Biochemist: The target is a DUF309 domain-containing protein: MRKSKGVGTKLNYPKAWIDYLIYFHTDQDFFECHEVLEEHWKNEGMKGNLWPGLIQIAVALYHQRRSNMNGAKRMITSGIQKLYEERNALIELGLDVDTLFEVLENRKKEIDQQKEFTSIALPMSHPLLHACLKKSAKTEEDWKTKRIPDDQIIHKHRLRDRTPVIEEREKQKLQKKRTL

The starting minibinder is: MSEFAEEIAKRIKFLALKLLMVYPNFEPTEEEEEEFLEFIKEELPDLSEEERKELYRAVIEEVKEQ

Here is the predicted structure of the unmutated complex.
Amino acid sequence: MRKSKGVGTKLNYPKAWIDYLIYFHTDQDFFECHEVLEEHWKNEGMKGNLWPGLIQIAVALYHQRRSNMNGAKRMITSGIQKLYEERNALIELGLDVDTLFEVLENRKKEIDQQKEFTSIALPMSHPLLHACLKKSAKTEEDWKTKRIPDDQIIHKHRLRDRTPVIEEREKQKLQKKRTL
Amino acid sequence: MSEFAEEIAKRIKFLALKLLMVYPNFEPTEEEEEEFLEFIKEELPDLSEEERKELYRAVIEEVKEQ
């Protein structure tokens, strides 16, 4: 195994990426993981396979935990395939990419075998973990503590109430008519 | 592909991923279909009802290709 020399510090990860990781590891709220990256991907013009791939990983885990194994298998398979095309981008996002694919392929195997969900962690570099701890105001010990999420988190499956988004969109239309 | 067609294609892919989060088996009930059509209406309020149904059908086709 080749050890990284030096500490590459990336000071500014995308906000949505940090939020995804916090939801993923602390609350294990895979529904919110999907929501924050979908909005980010939409705002960046829906380009590339990086964000869709990471979204599909969260969606796979959401379905595995709810015993929807066909959906989980489909999502993890497609997600891994997309992420194989994004190796350099994953490195720039602060992930240990070789370990990431080992973790994901093992989870795919578990889903293929119909195994029940167990907690999973993405392999983060020290700078990425530090950014997550800072934003979440958690210690490393808090971060590593595995908690069972509420049923509300596990079974979140309806579209969010979008009333605030609709109201804000209508206000923006009144202000930005020429953008339509 | 025109800029308009490219934007529609991107929106279909976005909506397909959203649909897969809710209905991973690709065969929503009539109630689930109505729920997603309401979501499309909220996202794209300028489309007519028929245009939303056409968009939904295209999204279902995209989901089947995933």
């Amino acid at each position: 195994m080749r050890k990284s020399k030096g500490v590459g510090t990336k000071l500014n990860y995308p906000k949505a990426w940090i939020d995804y990781l916090i939801y993923f590891h602390t609350d294990q709220d895979f529904f919110e993981c999907h929501e924050v990256l979908e909005e980010h991907w939409k705002n960046e013009g829906m380009k590339g396979n990086l964000w869709p791939g990471l979204i599909q990983i969260a969606v796979a885990l959401y379905h595995q935990r709810r015993s929807n194994m066909n959906g989980a298998k489909r999502m993890i398979t497609s997600g891994i395939q997309k992420l194989y095309e994004e190796r350099n981008a994953l490195i720039e996002l602060g992930l240990d990419v070789d370990t990431l694919f080992e973790v994901l392929e093992n989870r795919k195997k578990e889903i293929d075998q119909q195994k029940e969900f167990t907690s999973i962690a993405l392999p983060m570099s020290h700078p990425l973990l530090h950014a997550c701890l800072k934003k979440s105001a958690k210690t490393e010990e808090d971060w590593k503590t595995k908690r069972i999420p509420d049923d509300q988190i596990i079974h979140k499956h309806r579209l969010r109430d979008r009333t605030p988004v609709i109201e804000e969109r209508e206000k923006q239309k009144l202000q930005k008519k020429r953008t339509l | 592909m025109s800029e308009f067609a490219e934007e529609i294609a991107k929106r279909i892919k976005f909506l397909a991923l959203k649909l897969l989060m809710v209905y991973p088996n690709f065969e929503p009930t009539e109630e689930e279909e109505e729920e997603f059509l309401e979501f499309i209406k909220e996202e794209l309020p300028d489309l007519s009802e028929e245009e939303r149904k056409e968009l939904y059908r295209a999204v279902i086709e995209e989901v089947k290709e995933q």

Structural biologist: All structures and binding changes here are computed predictions, not measurements.

Biochemist: I'm worried M21F with Q66D might wreck binding. Should I be?

Structural biologist: Yes, binding is predicted to worsen. In the starting design, our reference, first-helix M21 nestles among target F31, H34, V59 and Y62, while terminal Q66 only grazes the surface. A rigid ring may fit less well than flexible methionine, but the mutant cannot be placed reliably, so neither substitution can be singled out.

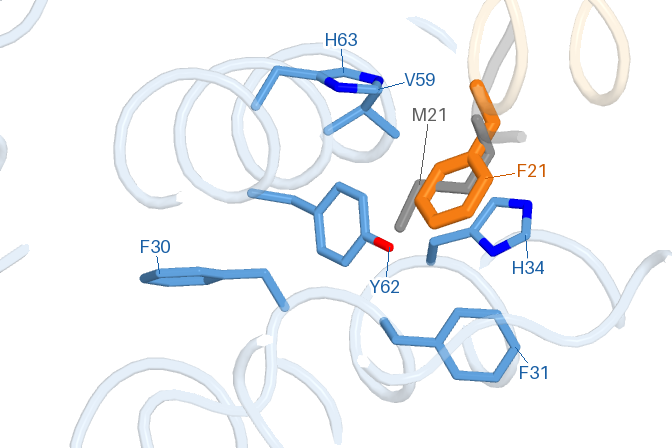
M21F near target F31, H34, V59 and Y62, with the old side chain gray, the new one orange and target residues blue. Only one of the repeated predictions is pictured each time, with dashes for its possible hydrogen bonds; the description keeps to bonds found in a majority of the models.

Biochemist: Does a mutant with K18Q, N25R and F39Y bind better or worse than the reference?

Structural biologist: Far worse, by prediction. Binder K18 forms salt bridges with target E35 and E38, which neutral glutamine cannot do. Loop residue N25 skims target N70 and G71, and second-helix F39 rests against target L159 and R162. The lost charge is a plausible cause, though the new contacts are uncertain.

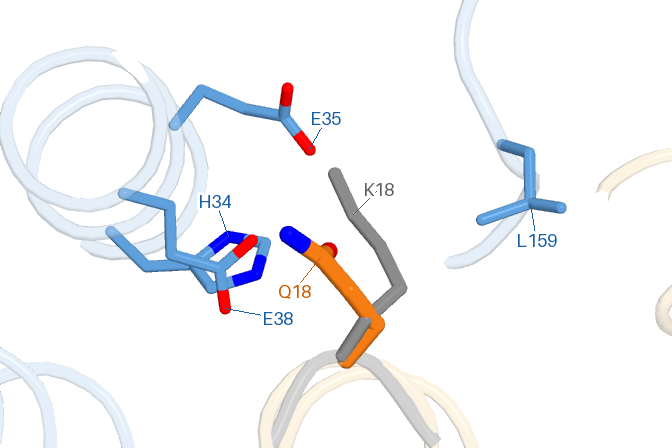
K18Q laid onto the reference pose, near target H34, E35 and E38.

Biochemist: K18M with P45Q: good idea or bad idea?

Structural biologist: Bad idea; predicted binding drops. Methionine keeps much of lysine's reach but has no charge to offer the target's glutamates. Binder P45, in a loop, has no lasting contact to lose. That suggests position 18 again, although no dependable binding geometry emerges.

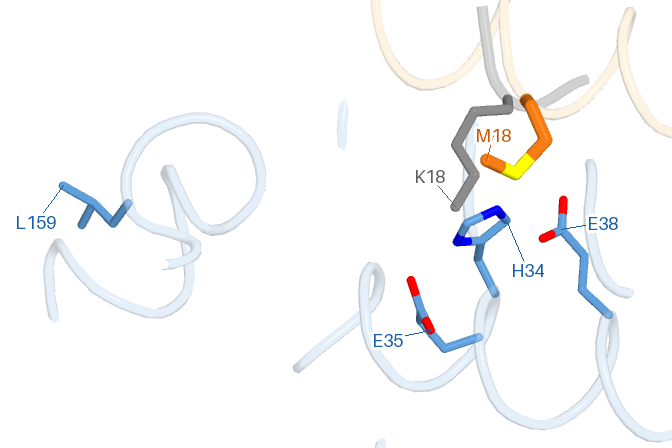
K18M beside target H34, E35, E38 and L159.

Biochemist: What's your best estimate for K13R with F14V: does it strengthen, weaken or preserve binding?

Structural biologist: Strengthens, by this estimate, so this becomes the reference. On the first helix, K13 only brushes target W41. Arginine lies against that ring and hydrogen-bonds to target N49 and the G48 backbone, as suits its flat, donor-rich tip. The smaller V14 keeps phenylalanine's contacts with target E38, W41, K42 and M46. Either substitution could contribute.

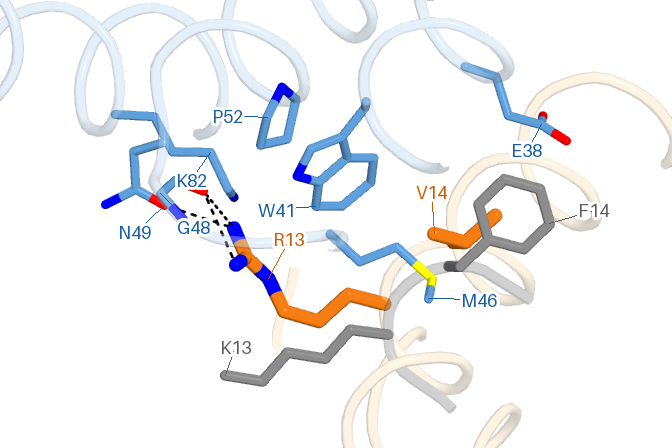
K13R and F14V with target E38, W41, M46, G48 and N49.

Biochemist: Is binding gained or reduced with R13N, V14D and M21F?

Structural biologist: Greatly reduced, in the prediction, with no trustworthy complex to inspect. Asparagine is probably too short for arginine's contacts, aspartate would put negative charge near target E38, and phenylalanine may again fit poorly in methionine's pocket.

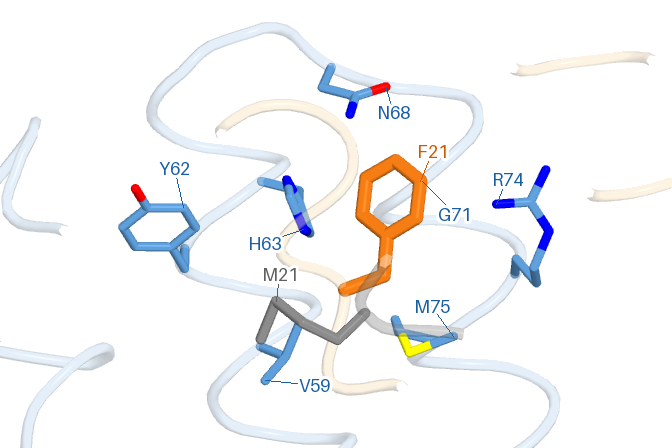
M21F with target V59, Y62, H63 and M75.

Biochemist: Should I worry about R11A, L17Q and K18R?

Structural biologist: Yes, binding is predicted to worsen sharply. Along the first helix, R11 touches target M46, L17 sits against target W41, P52, I55 and Q56, and K18 pairs with the glutamates. Polar glutamine may suit leucine's largely hydrophobic patch poorly, and arginine keeps lysine's charge but changes its shape. The mutant's placement is too uncertain to say more.

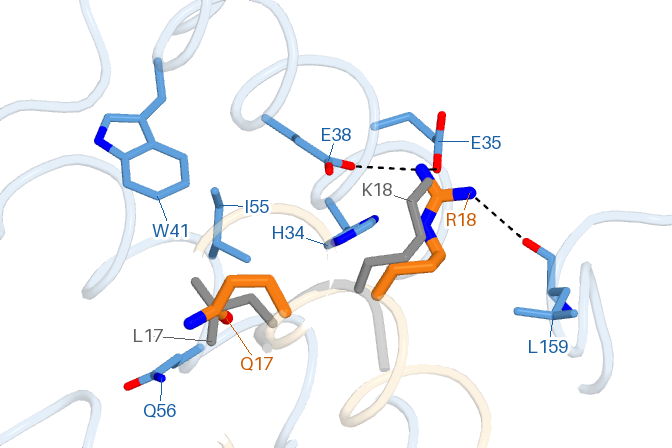
K18R and L17Q among target E35, E38, W41, I55 and Q56.

Biochemist: I'm deciding whether to order E7Y with F39Y. Better or worse?

Structural biologist: Better; predicted binding improves, and both carry forward. First-helix E7 hardly reaches target M46, whereas tyrosine settles against it, and aromatic rings generally pair well with methionine. Binder Y39 keeps phenylalanine's contact with target L159. The gain comes despite binder Q66 losing hydrogen bonds to target S78 and K82.

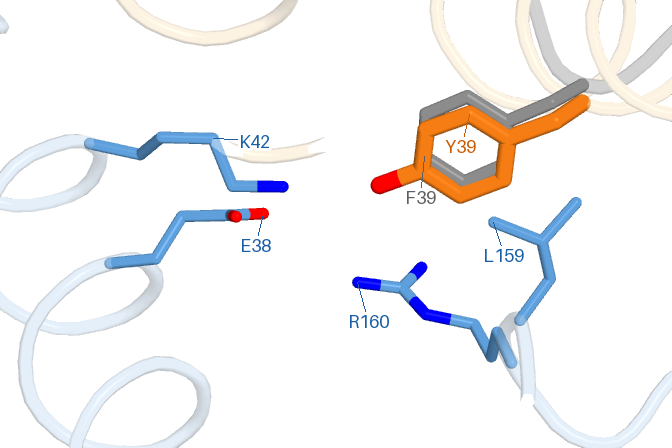
F39Y near target E38, K42, L159 and R160.

Biochemist: Are K10Q, V14F and P24M a good idea or a bad one?

Structural biologist: Bad; computed binding drops steeply. First-helix Q10 keeps lysine's contact with target M46, adds a hydrogen bond to its backbone and touches target K47. Binder F14 meets the same residues as valine, and loop position 24 keeps its backbone hydrogen bond to target N68. These contacts don't explain the loss.

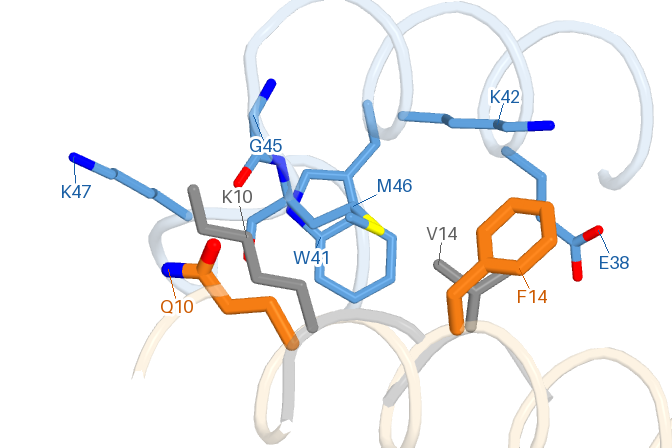
V14F and K10Q near target W41, K42, M46 and K47, with the old binder laid onto the new pose.

Biochemist: Would you estimate that F36Y with Y39K strengthens, weakens or preserves binding?

Structural biologist: Weakens it greatly, by this estimate. On the second helix, Y39 leans on target L159 and F36 just reaches it. Neither replacement holds a contact, and the binder shifts. Lysine may be a poor substitute for an aromatic ring there, especially with basic target residues nearby.

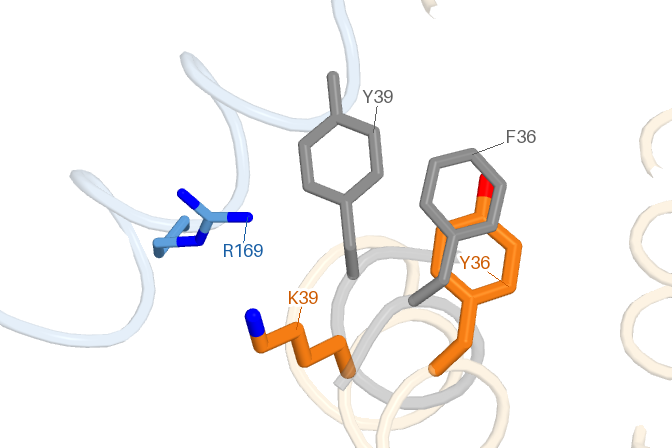
Y39K and F36Y with target R169, the old binder laid onto the new pose.

Biochemist: Is binding gained or reduced with K18L alone?

Structural biologist: Much reduced, by prediction. Lysine bridges to target E35 and E38 and lies along H34 and L159. Leucine gives all that up for a contact with target R158, and new contacts elsewhere don't compensate. This isolates position 18 and suggests that the acidic patch needs a positive partner.

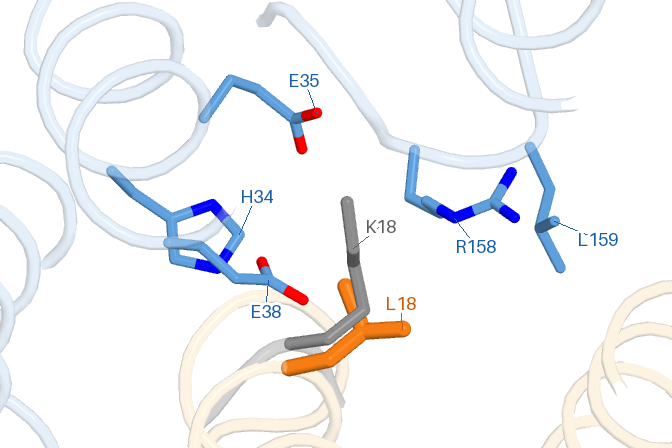
K18L among target H34, E35, E38, R158 and L159.

Biochemist: I'm worried about L20M. Should I be?

Structural biologist: No, it is predicted to enhance binding, and it joins the reference. This first-helix position keeps its backbone hydrogen bond to target H63 and its contact with target M75. Binder F26 now reaches M75 too, and binder Q66 regains its bonds to target S78 and K82. Unbranched methionine may let its neighbors settle more closely.

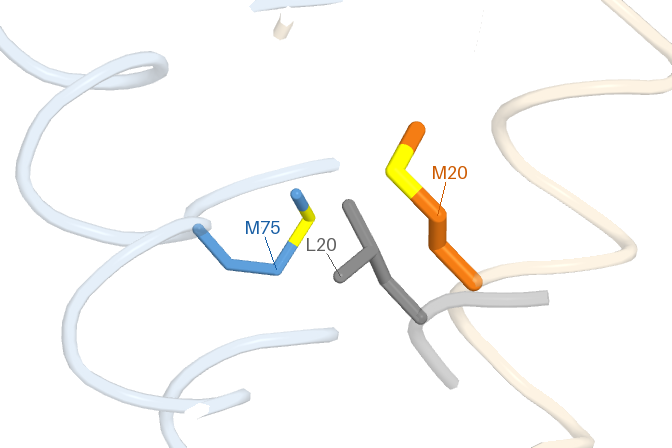
L20M beside target M75.

Biochemist: If I order M21F with V63A, should I expect better or worse binding?

Structural biologist: Much worse, as modelled. F21 touches the same pocket residues as methionine, and third-helix A63 retains the backbone hydrogen bond to target R74. Binder K64 gains such a bond, but binder F26 loses target H63 and binder Q66 loses its bond to target S78. Subtly disturbed packing is possible, though the contacts hardly explain so large a drop.

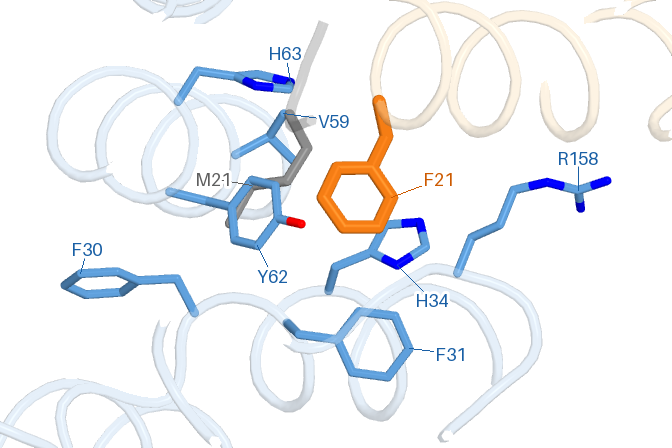
M21F among target F31, H34, V59, Y62 and H63.

Biochemist: R13S, E34Y and K64E: good idea or bad?

Structural biologist: Bad; predicted binding falls. Serine only skims target W41 and loses arginine's hydrogen bonds to target G48 and N49. Second-helix position 34 stays clear of the target, and third-helix position 64 grazes target R74 either way. Losing arginine seems the likeliest cause, though binder Q66 also lets go of target K82.

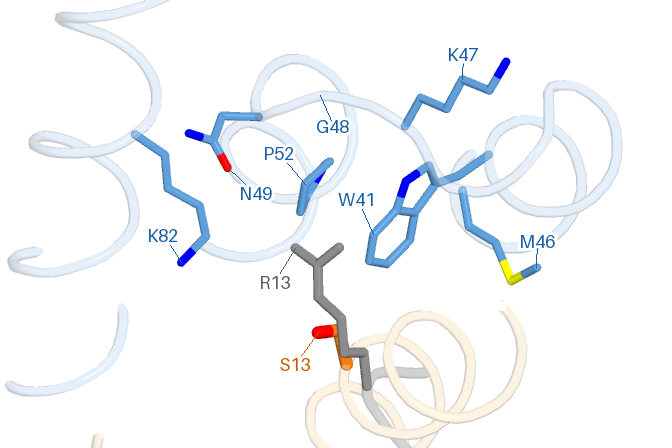
R13S near target W41, G48 and N49.

Biochemist: What's your estimate for M21F with P24G?

Structural biologist: It weakens binding greatly, by this estimate. F21 again keeps methionine's neighbors. Glycine preserves the loop's backbone hydrogen bond to target N68 but loses proline's packing there. Binder F26 again parts from target H63, which hints that the ring disturbs its surroundings without establishing it.

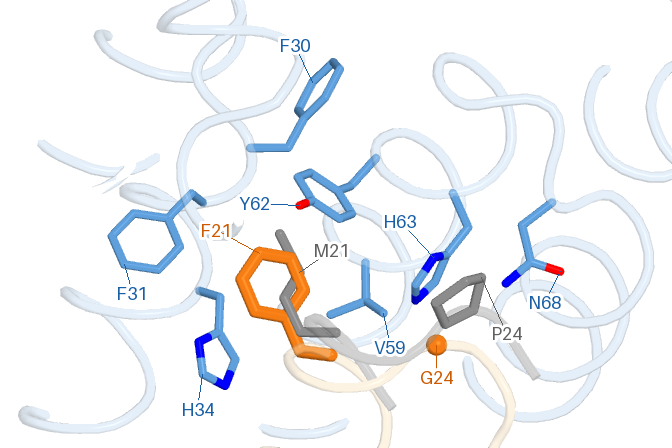
M21F and P24G with target F31, Y62, H63 and N68.

Biochemist: Is binding gained or reduced with M20H and M21F?

Structural biologist: Reduced, in the prediction. H20 still touches target M75, adds V59 and hydrogen-bonds to H63, while F21 adds target F30. But the binder shifts, and its F26 loses target G71, R74 and M75. The local gains may come at the loop's expense.

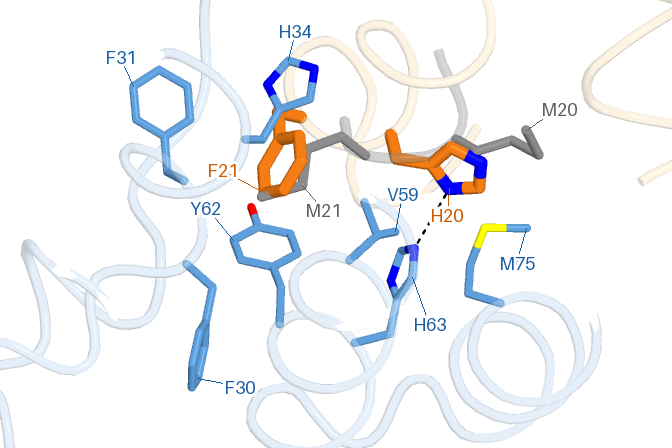
M20H and M21F among target F30, V59, H63 and M75.

Biochemist: Should I fear for binding with R13N, F26Q and K41S?

Structural biologist: Yes, it is predicted to worsen severely. N13 loses arginine's hydrogen bonds and scarcely meets target W41. The loop's F26 lies against target H63, G71, R74 and M75, whereas glutamine holds none of them. Binder position 41, on the second helix, makes no stable contact either way. Two anchors seem to go at once.

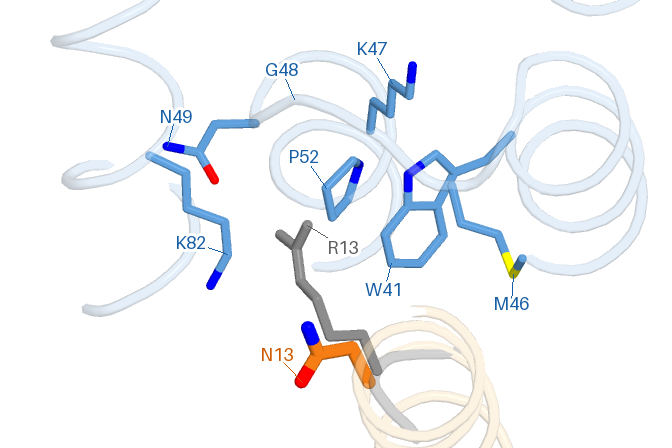
R13N near target W41, G48, N49 and P52.

Biochemist: Would a mutant with K10G, P24G and Q66D bind better or worse than the reference?

Structural biologist: Better; predicted binding improves, and all three are kept. D66 turns glutamine's hydrogen bond with target K82 into a salt bridge, keeps target S78 and adds a bond to target Q56. G10 largely releases target M46, and G24 keeps the backbone bond to target N68. Elsewhere, binder E6 pairs with target K47, while binder L17, K18 and F26 lose target W41, E38 and H63, respectively. The new charge pairs may help, but no substitution is isolated.

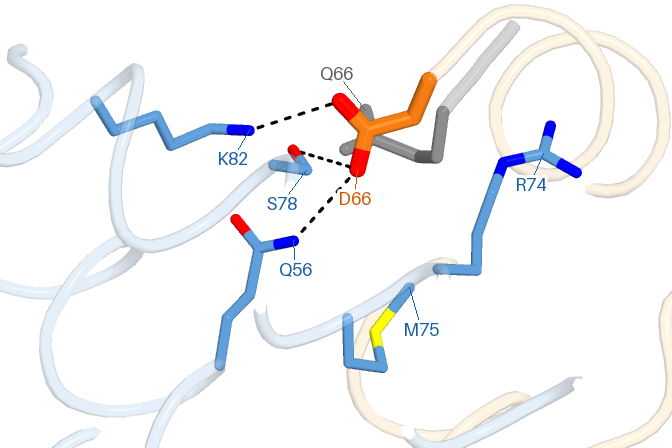
Q66D near target Q56, S78 and K82.

Biochemist: Which design is best overall?

Structural biologist: That one, predicted to bind far better than the start, with a confidently modelled interface. It carries E7Y, K10G, K13R, F14V, L20M, P24G, F39Y and Q66D: MSEFAEYIAGRIRVLALKLMMVYGNFEPTEEEEEEFLEYIKEELPDLSEEERKELYRAVIEEVKED

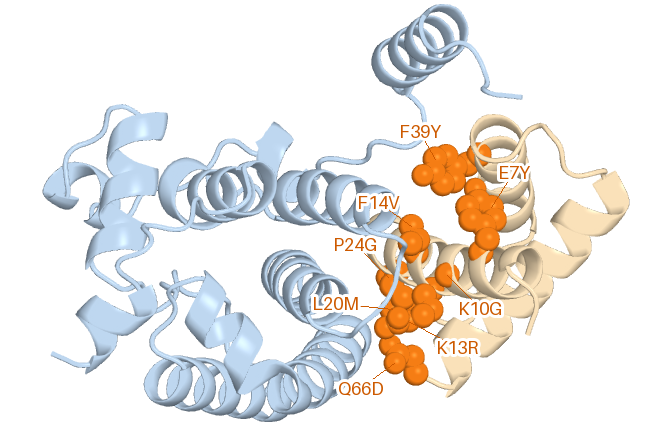
The final complex, with the target pale blue, the binder pale orange and side chains that differ from the start as orange spheres.

Biochemist: So what does this target want from a binder?

Structural biologist: The predictions favor a first helix that combines hydrophobic packing with positive anchors: arginine at 13 for target W41, G48 and N49, and lysine at 18 for the acidic patch around target E35. For packing, they favor tyrosine at 7 and valine at 14 against target M46, leucine at 17 against target I55, and flexible methionines at 20 and 21 for target M75 and the pocket around Y62. Beyond that helix, they favor aromatic rings at 26 and 39, against target R74 and L159, and acidic residues at 6, 43 and 66 facing the target's lysines and arginines.

They disfavor removing the charge at 18, shortening 13, and putting glutamine at 17 or 26 or lysine at 39. Every mutant containing M21F fares worse, while two of its companions, P24G and Q66D, appear in the best design, so that ring is probably best avoided. Only K18L and L20M appear alone, so the other preferences are inferred from combined substitutions and modelled contacts.